The surface covered by the binder was a patch of β-strands and neighbouring loops on Duf724 domain-containing protein 6 from the cork oak, Quercus suber. It mixed aromatic and aliphatic side chains with polar and charged ones, and the 83-residue minibinder met it mainly through its first strand and first helix.

Target sequence: MASMLRRGDEVEVCSKQVGFVGSYYAATVITNIGNHSYAVRYKNLVTEEDQSQPLTEIVAADEVRPMPPKVSATGFSLYDAVDAYDNDGWWVGAISGKRGSDHYYVFFNTYGVEILYPLSRLRPHL

Starting binder: MKNKKLEFRFRSPDGGIIARGMIFYDPKKKLIEIVFEVPEEDVDEIIERIFRILNMLVRPEPKDKNDDDVEVEIYVRKFNAKR

A model of the two together, with the target as the first chain:
């Protein structure tokens, strides 16, 4: 019911594949394949052979969610869960520091690294 | 395909910063340049940790299988207390 996706729906793929764990990549549903799977077309990922060709993929229903509501944040507090926009997708981390009024360090537990991002590249992790 | 610049740091378990630096990626040259400061004894460890995060920094897809297409140049400023 609420999890049913249709052609044209805006979604995010949270792939379980190595290298994508902890990320969300924007896509549009092409069709329901059945058997708990969807064909999607990525907005920002392209094929290796032709970088003008959007990547398409069959994903499991539990690897895809409706596009979350856009939430504006004027700032974050230490330890807030956030997604950082990088490499054409959103990466899950936590606020671990602040530089000035508009830049934050984000700690990515999976990788053990802090990376500095401007506020404009961050969203609350829902 | 945009040039990319990231500022990063690693911490020890007790919270101290043990490495910090910049990563630059030029996708036209398929070249990653990494410039960082680290104690001499930690260089190999920090290089290994940087390689683990390359997918997050420069390549979002492991299916691409183009790891050998990207060259990495590393510029280390070592520091040690004995000087």
């Amino acid at each position: 019911m609420a999890s049913m996706l249709r052609r044209g729906d805006e979604v995010e793929v949270c792939s379980k594949q190595v290298g994508f764990v902890g990320s969300y990549y924007a896509a549009t549903v092409i069709t329901n394949i059945g058997n708990h799977s969807y064909a999607v077309r990525y907005k920002n990922l392209v094929t290796e052979e032709d970088q003008s060709q959007p990547l398409t993929e069959i994903v499991a229903a539990d690897e895809v969610r409706p596009m979350p509501p856009k939430v504006s944040a004027t700032g974050f507090s230490l330890y807030d869960a956030v997604d950082a926009y990088d490499n054409d997708g959103w990466w899950v981390g936590a606020i671990s520091g602040k530089r000035g009024s508009d830049h934050y360090y984000v700690f990515f537990n999976t990788y053990g690294v802090e990376i500095l991002y401007p506020l404009s590249r961050l969203r609350p992790h829902l | 395909m945009k040039n990319k610049k990231l500022e990063f740091r690693f911490r020890s378990p007790d919270g101290g910063i043990i490495a910090r630096g910049m990563i630059f990626y030029d996708p036209k040259k398929k070249l990653i340049e990494i410039v960082f400061e680290v104690p001499e004894e930690d260089v190999d460890e920090i290089i290994e940790r940087i390689f683990r995060i390359l997918n997050m920094l420069v390549r979002p897809e492991p299916k691409d299988k183009n790891d050998d297409d990207v060259e990495v140049e590393i510029y280390v400023r070592k520091f040690n207390a004995k000087r």

All structures and outcomes below were predicted by modelling and, however plausible, were not verified by experiment. Each mutant carried one or more swaps in the binder and was compared with the running best, initially the starting design.

## Mutant 1: Leu6Val

Leu6Val gave a predicted gain and became the running best. On the binder's first strand, leucine had only grazed the target's Asp86 and Ile115, whereas valine packed against Ile115. Valine is short, β-branched and well suited to strands, and it probably fitted more neatly against this hydrophobic neighbour.

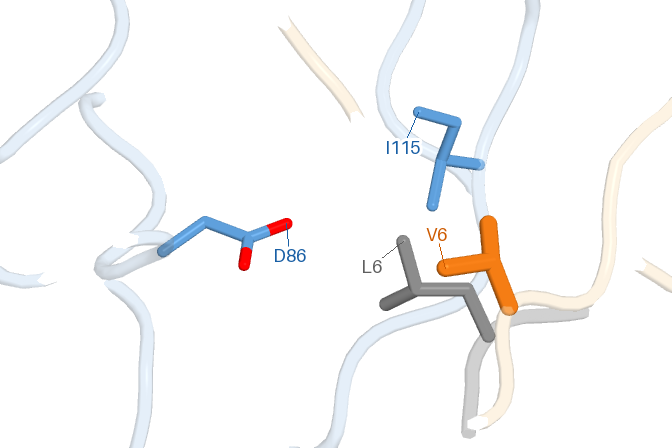
Leu6Val beside the target's Asp86 and Ile115, with the old side chain in gray, the new one in orange and target residues in blue. Here and below, any dashes link polar atoms that lie close in one sampled model; the text goes by what most predictions agree on, which may be fewer bonds.

## Mutant 2: Phe79Leu

Phe79Leu scored above the running best and was carried forward. Neither side chain at this position, on the binder's fourth strand, made steady contact with the target. The contacts therefore did not explain the gain, which may have arisen within the binder's own fold.

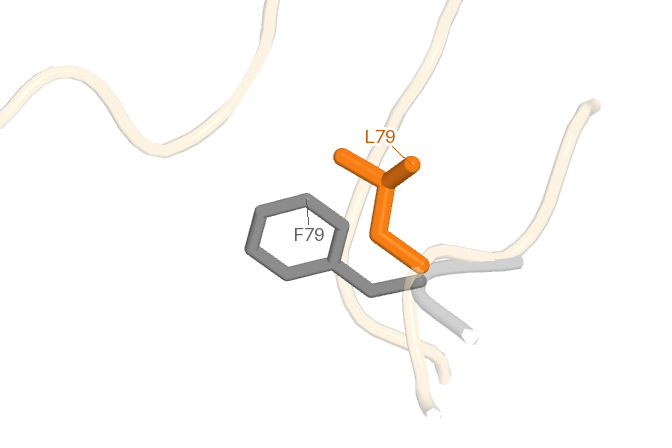
Phe79Leu, with no target residue near enough to be drawn.

## Mutant 3: Phe10His and Glu61Asp

With Phe10His and Glu61Asp together, predicted affinity fell sharply, and both were discarded. Phe10, on the first strand, had packed against the target's Gly112 and Val113; histidine instead formed a hydrogen bond to the Gly112 backbone. Binder loop residue 61 went from brushing the target's Val46 to brushing its Phe20 and Leu55. New contacts elsewhere, including a salt bridge from binder Lys63 to target Glu57, did not compensate. Lost hydrophobic packing was a plausible cause, but this mutant alone could not separate the swaps.

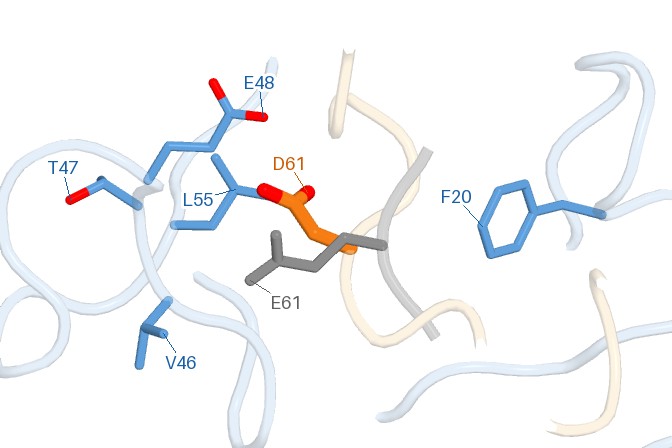
Glu61Asp near the target's Phe20, Val46, Thr47, Glu48 and Leu55.

## Mutant 4: Phe10Tyr

Phe10Tyr scored level with the running best and was not retained at this step. Tyrosine packed against the target's Gly112 and Val113 just as phenylalanine had. Glycine leaves the backbone exposed for a flat ring to lie against, and the added hydroxyl apparently made little difference.

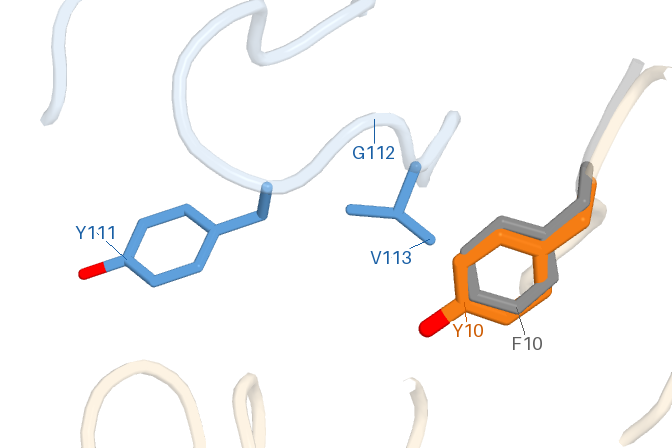
Phe10Tyr beside the target's Tyr111, Gly112 and Val113.

## Mutant 5: Leu57Lys

Leu57Lys was a much poorer predicted binder and was set aside. Residue 57, at the end of the binder's first helix, kept its backbone hydrogen bond to the target's Asn87, but its side chain left the target's Ile115 and lay against Phe20. Bringing a charge into these largely hydrophobic surroundings, while giving up the leucine's packing, probably accounted for the loss.

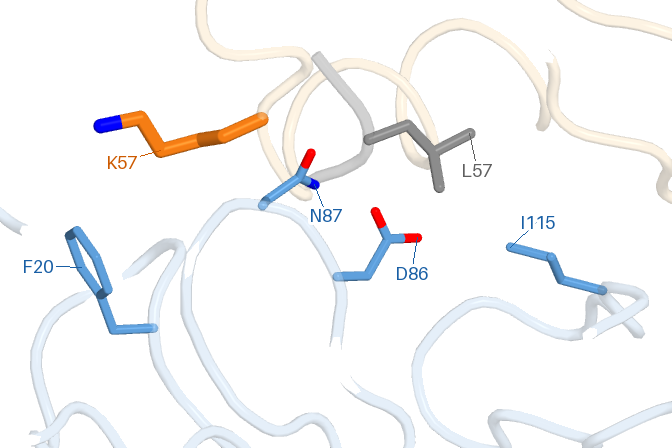
Leu57Lys among the target's Phe20, Asp86, Asn87 and Ile115.

## Mutant 6: Arg52Lys

Arg52Lys left predicted affinity essentially unchanged and was not adopted. The swap preserved a positive charge on the first helix, where neither residue touched the target consistently. The binder's Met56 lost its packing against the target's Trp91, without evident cost.

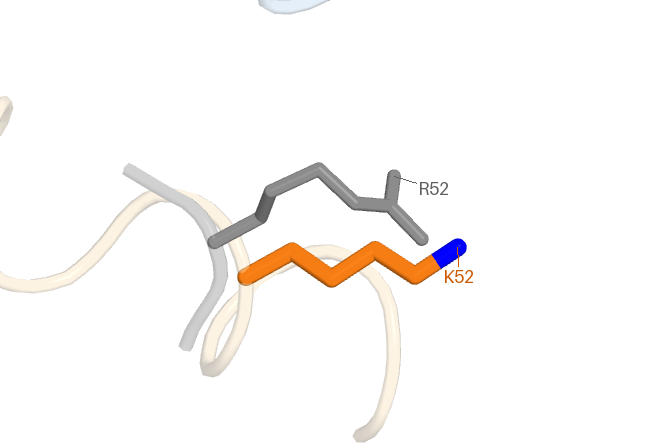
Arg52Lys, with no target residue within drawing range.

## Mutant 7: Glu7Lys

Glu7Lys produced a large predicted loss and was rejected. On the first strand, Glu7 had formed a salt bridge with the target's Arg99 and a hydrogen bond with Tyr105, and had both packed against Leu116 and paired with its backbone. Lysine lost all of this and placed a positive charge near Arg99. The hydrogen bond from binder Arg49 to the backbone of target Gly112 also disappeared. Turning attraction into repulsion seemed to have loosened the strand pairing itself.

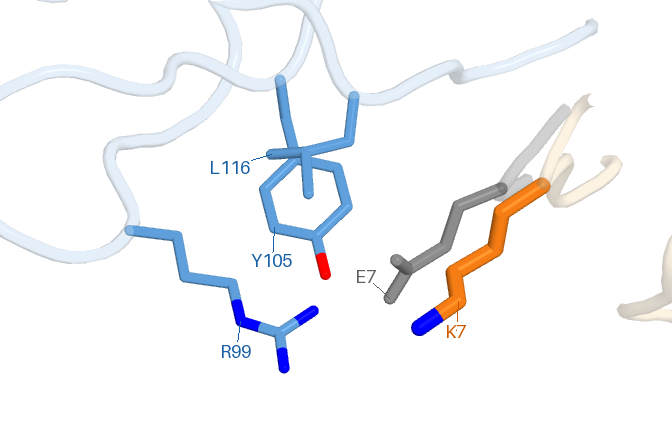
Glu7Lys beside the target's Arg99, Tyr105 and Leu116.

## Mutant 8: Glu61Asp

Glu61Asp on its own scored about the same as the running best, which stayed in place. The loop glutamate had lightly touched the target's Val46, and the shorter aspartate lightly touched Gln51. This indifference pointed to Phe10His as the likely source of the loss in mutant 3, and suggested that a small polar ring could not replace a larger hydrophobic one there.

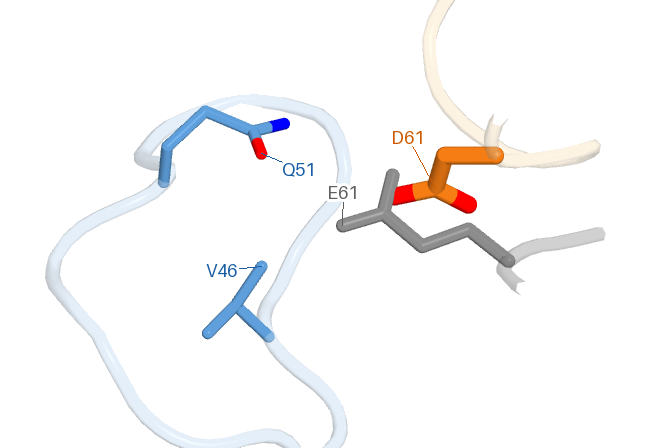
Glu61Asp near the target's Val46 and Gln51, with the old binder overlaid on the new pose.

## Mutant 9: Phe10Tyr and Val58Phe

The combination of Phe10Tyr and Val58Phe was expected to be a stronger binder, and both swaps entered the running best. Tyr10 kept the packing against the target's Gly112 and Val113. In the loop after the first helix, Val58 had only skimmed the target's Asn87, whereas Phe58 formed a hydrogen bond to it through its backbone; the binder's Lys4 lost its own bond to Asn87. Since Phe10Tyr alone had been neutral, Val58Phe was the likelier contributor, although it was not tried alone. Its ring may have acted indirectly, by positioning the loop.

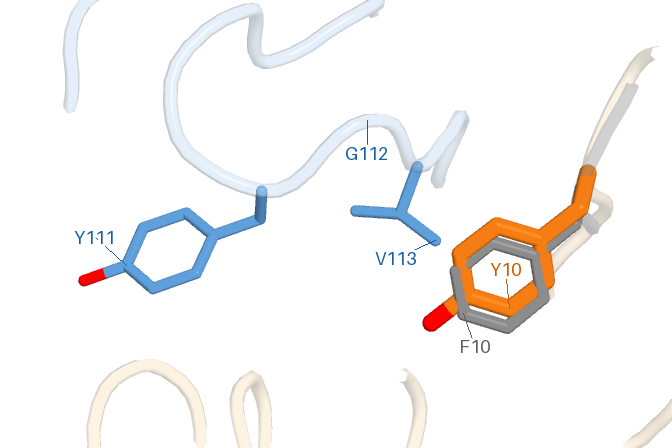
Phe10Tyr, one of the paired swaps, beside the target's Tyr111, Gly112 and Val113.

## Mutant 10: Val35Ser

Val35Ser made no appreciable predicted difference, and valine was kept. Neither residue, on the binder's third strand, had a lasting contact with the target, and the model tolerated the smaller, polar side chain.

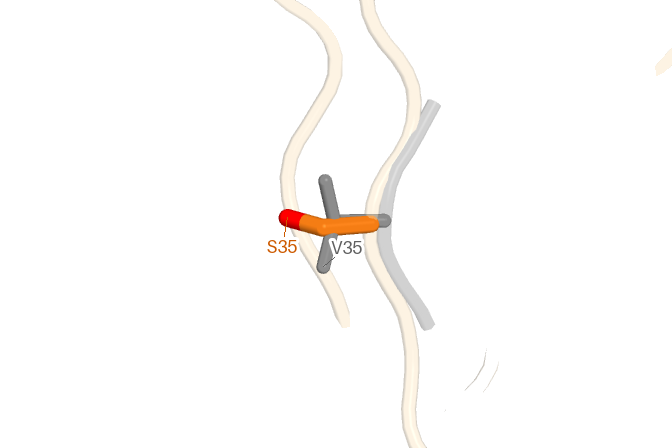
Val35Ser, with no target residue close enough to appear.

## Mutant 11: Arg49Lys

Arg49Lys scored on a par with the running best and was not taken further. From the first helix, arginine had donated a hydrogen bond to the backbone of the target's Gly112, while lysine made no stable contact. That bond thus appeared dispensable, at least when the positive charge remained.

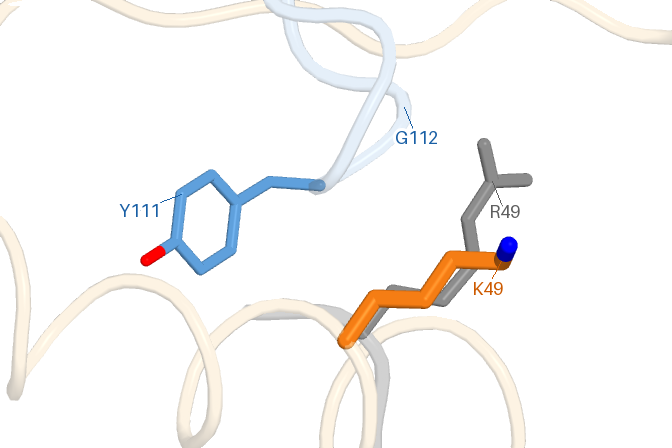
Arg49Lys near the target's Tyr111 and Gly112.

## Mutant 12: Arg49Asp and Arg59Gln

Arg49Asp with Arg59Gln scored far below the running best, and neither was kept. Asp49 lost the bond to the target's Gly112. In the binder's loop, Arg59 had only brushed the target's Leu45 and Asn87, whereas Gln59 packed against Phe20 and bonded to Asn87 through its backbone. The binder's Arg11 and Leu57 gained contacts, but its Tyr10 came away from the target's Val113.

Mutant 11 argued against blaming the missing Gly112 bond alone. Both swaps made the binder more negative, perhaps a disadvantage on a surface bearing several acidic residues, but their separate effects remained unknown.

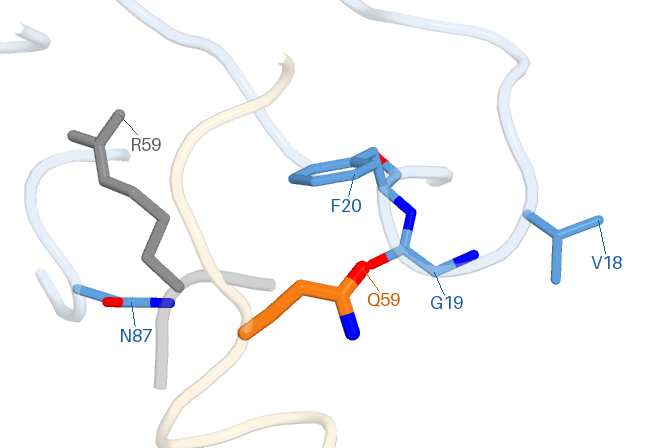
Arg59Gln near the target's Val18, Gly19, Phe20 and Asn87, with the old binder overlaid on the new pose.

## Mutant 13: Arg9Glu and Arg11Met

Arg9Glu and Arg11Met together caused a steep predicted loss and were dropped. Both arginines, on the first strand, had packed against the target's Glu114 and formed salt bridges with it. Arg9 had also paired with the Glu114 backbone and rested on the target's Tyr105. The mutant could not be placed reliably on the target, so its contacts were unknown. Removing these positive partners while introducing an acid near Glu114 was a likely explanation, though neither swap was isolated.

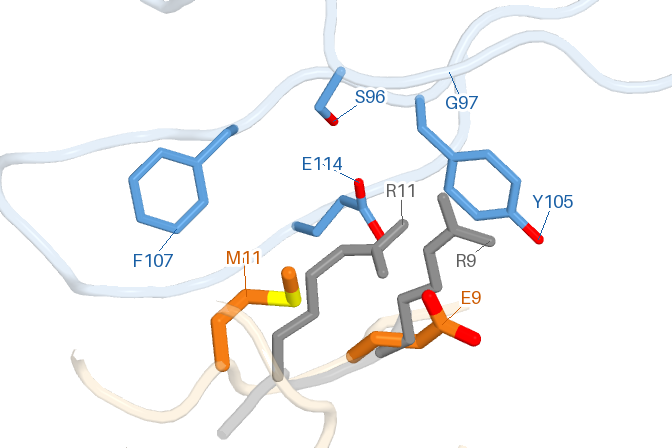
Arg9Glu and Arg11Met near the target's Tyr105, Phe107 and Glu114.

## Mutant 14: Met56Gly

Met56Gly was expected to be a far weaker binder and was discarded. From the first helix, methionine had packed among the target's Trp91, Phe108 and Tyr111, and its backbone had bonded to Asn87. Glycine made only glancing contacts, and the pose shifted. The binder's Leu57 took up contacts with the target's Trp91, Phe108 and Asn87, while its Arg49 lost the bond to Gly112. A long, flexible hydrophobic side chain probably suited this aromatic cluster, whereas glycine would leave a gap and might also destabilise the helix.

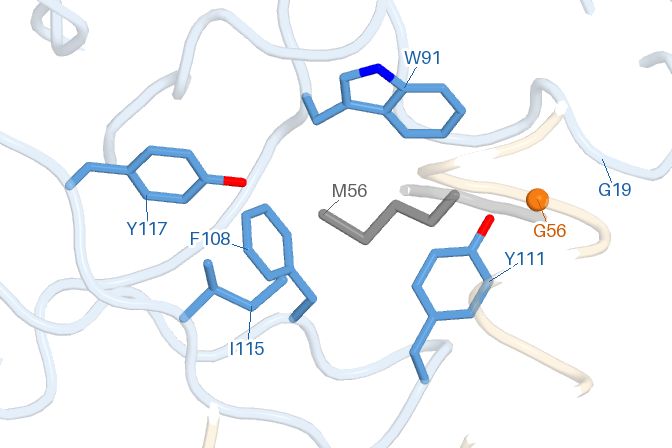
Met56Gly beside the target's Trp91, Phe108, Tyr111 and Ile115.

## Mutant 15: Phe8Ile

Predicted affinity fell with Phe8Ile, and phenylalanine was retained. On the first strand, Phe8 had only lightly touched the target's Val113, Glu114 and Ile115. Isoleucine packed against Val113 and Ile115, but the binder's Val6 lost its contact with Ile115. Closer packing at one position may have come at a neighbour's expense, or the ring may have supported the binder's own core.

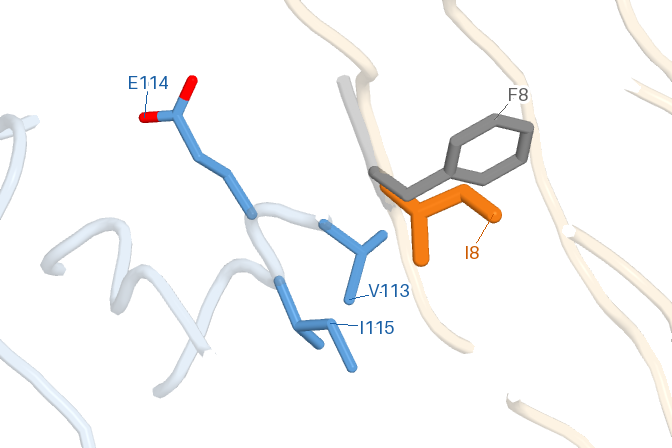
Phe8Ile beside the target's Val113, Glu114 and Ile115.

## Mutant 16: Arg52Lys

Arg52Lys, now made on the updated running best, again gave neither a predicted gain nor a loss and was left out. Both side chains only grazed the target's Tyr111, consistent with a peripheral helix position that accepted either basic residue.

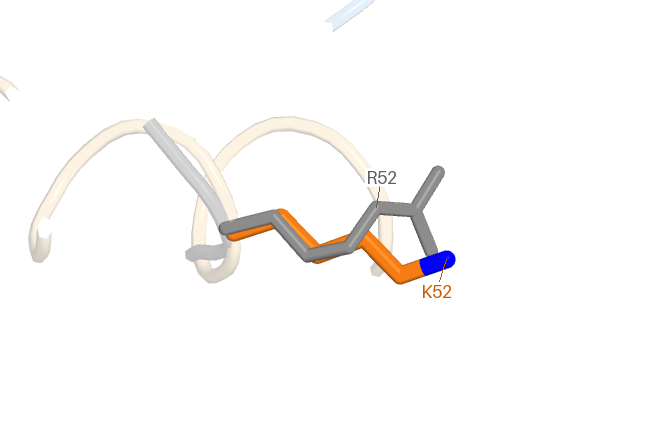
Arg52Lys, with no target residue near enough to be shown.

## Mutant 17: Asn55Asp

Asn55Asp scored much the same as the running best and was not carried forward. Late in the first helix, asparagine and the similarly sized aspartate each made only marginal contact with the target's Asn87. An added negative charge was apparently tolerated at this position.

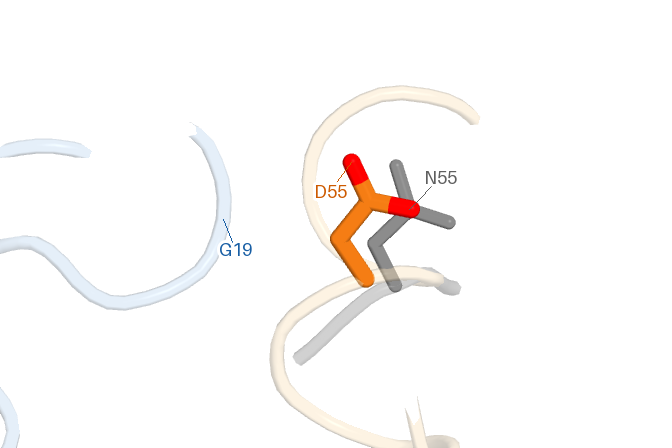
Asn55Asp near the target's Gly19.

## The final design and what the target favoured

The best design overall was mutant 9, which carried Leu6Val, Phe79Leu, Phe10Tyr and Val58Phe. It was a far better predicted binder than the starting design, and its interface was modelled with confidence.

Final binder: MKNKKVEFRYRSPDGGIIARGMIFYDPKKKLIEIVFEVPEEDVDEIIERIFRILNMLFRPEPKDKNDDDVEVEIYVRKLNAKR

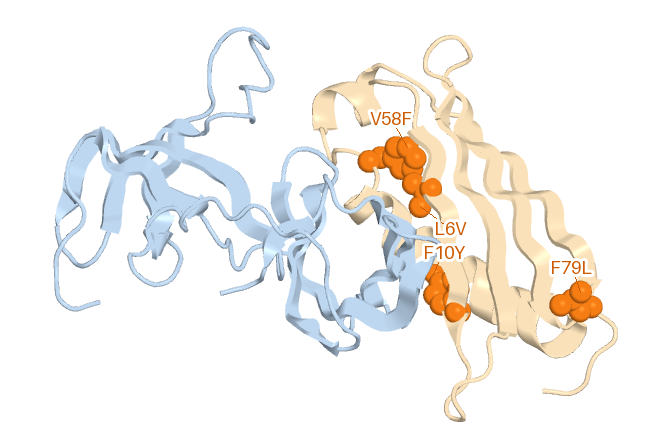
The final complex, with the target in pale blue, the binder in pale orange and the side chains that differ from the start as orange spheres.

The predictions favoured a binder strand paired with the target's backbone at Glu114 and Leu116, with complementary charges along it: glutamate at binder position 7 facing the target's Arg99 and Tyr105, and arginines at 9 and 11 facing its Glu114. Between these, they favoured valine at 6 against the target's Ile115, phenylalanine over isoleucine at 8, and phenylalanine or tyrosine at 10 over the target's Gly112 and Val113.

On the helix, they favoured methionine at 56 to fill the target's cluster of Trp91, Phe108 and Tyr111, and leucine over lysine at 57. The best design also had phenylalanine at 58, its backbone bonded to the target's Asn87, and leucine at 79, away from the interface. Binder positions 35, 52, 55 and 61 accepted the swaps tried, and 49 accepted lysine.

The changes to avoid, according to the model, were reversing the strand's charges, emptying the aromatic cluster, placing lysine at 57 and, probably, histidine at 10, and combining aspartate at 49 with glutamine at 59. New contacts were an unreliable guide, since several poorer predicted binders gained them while losing established hydrophobic packing.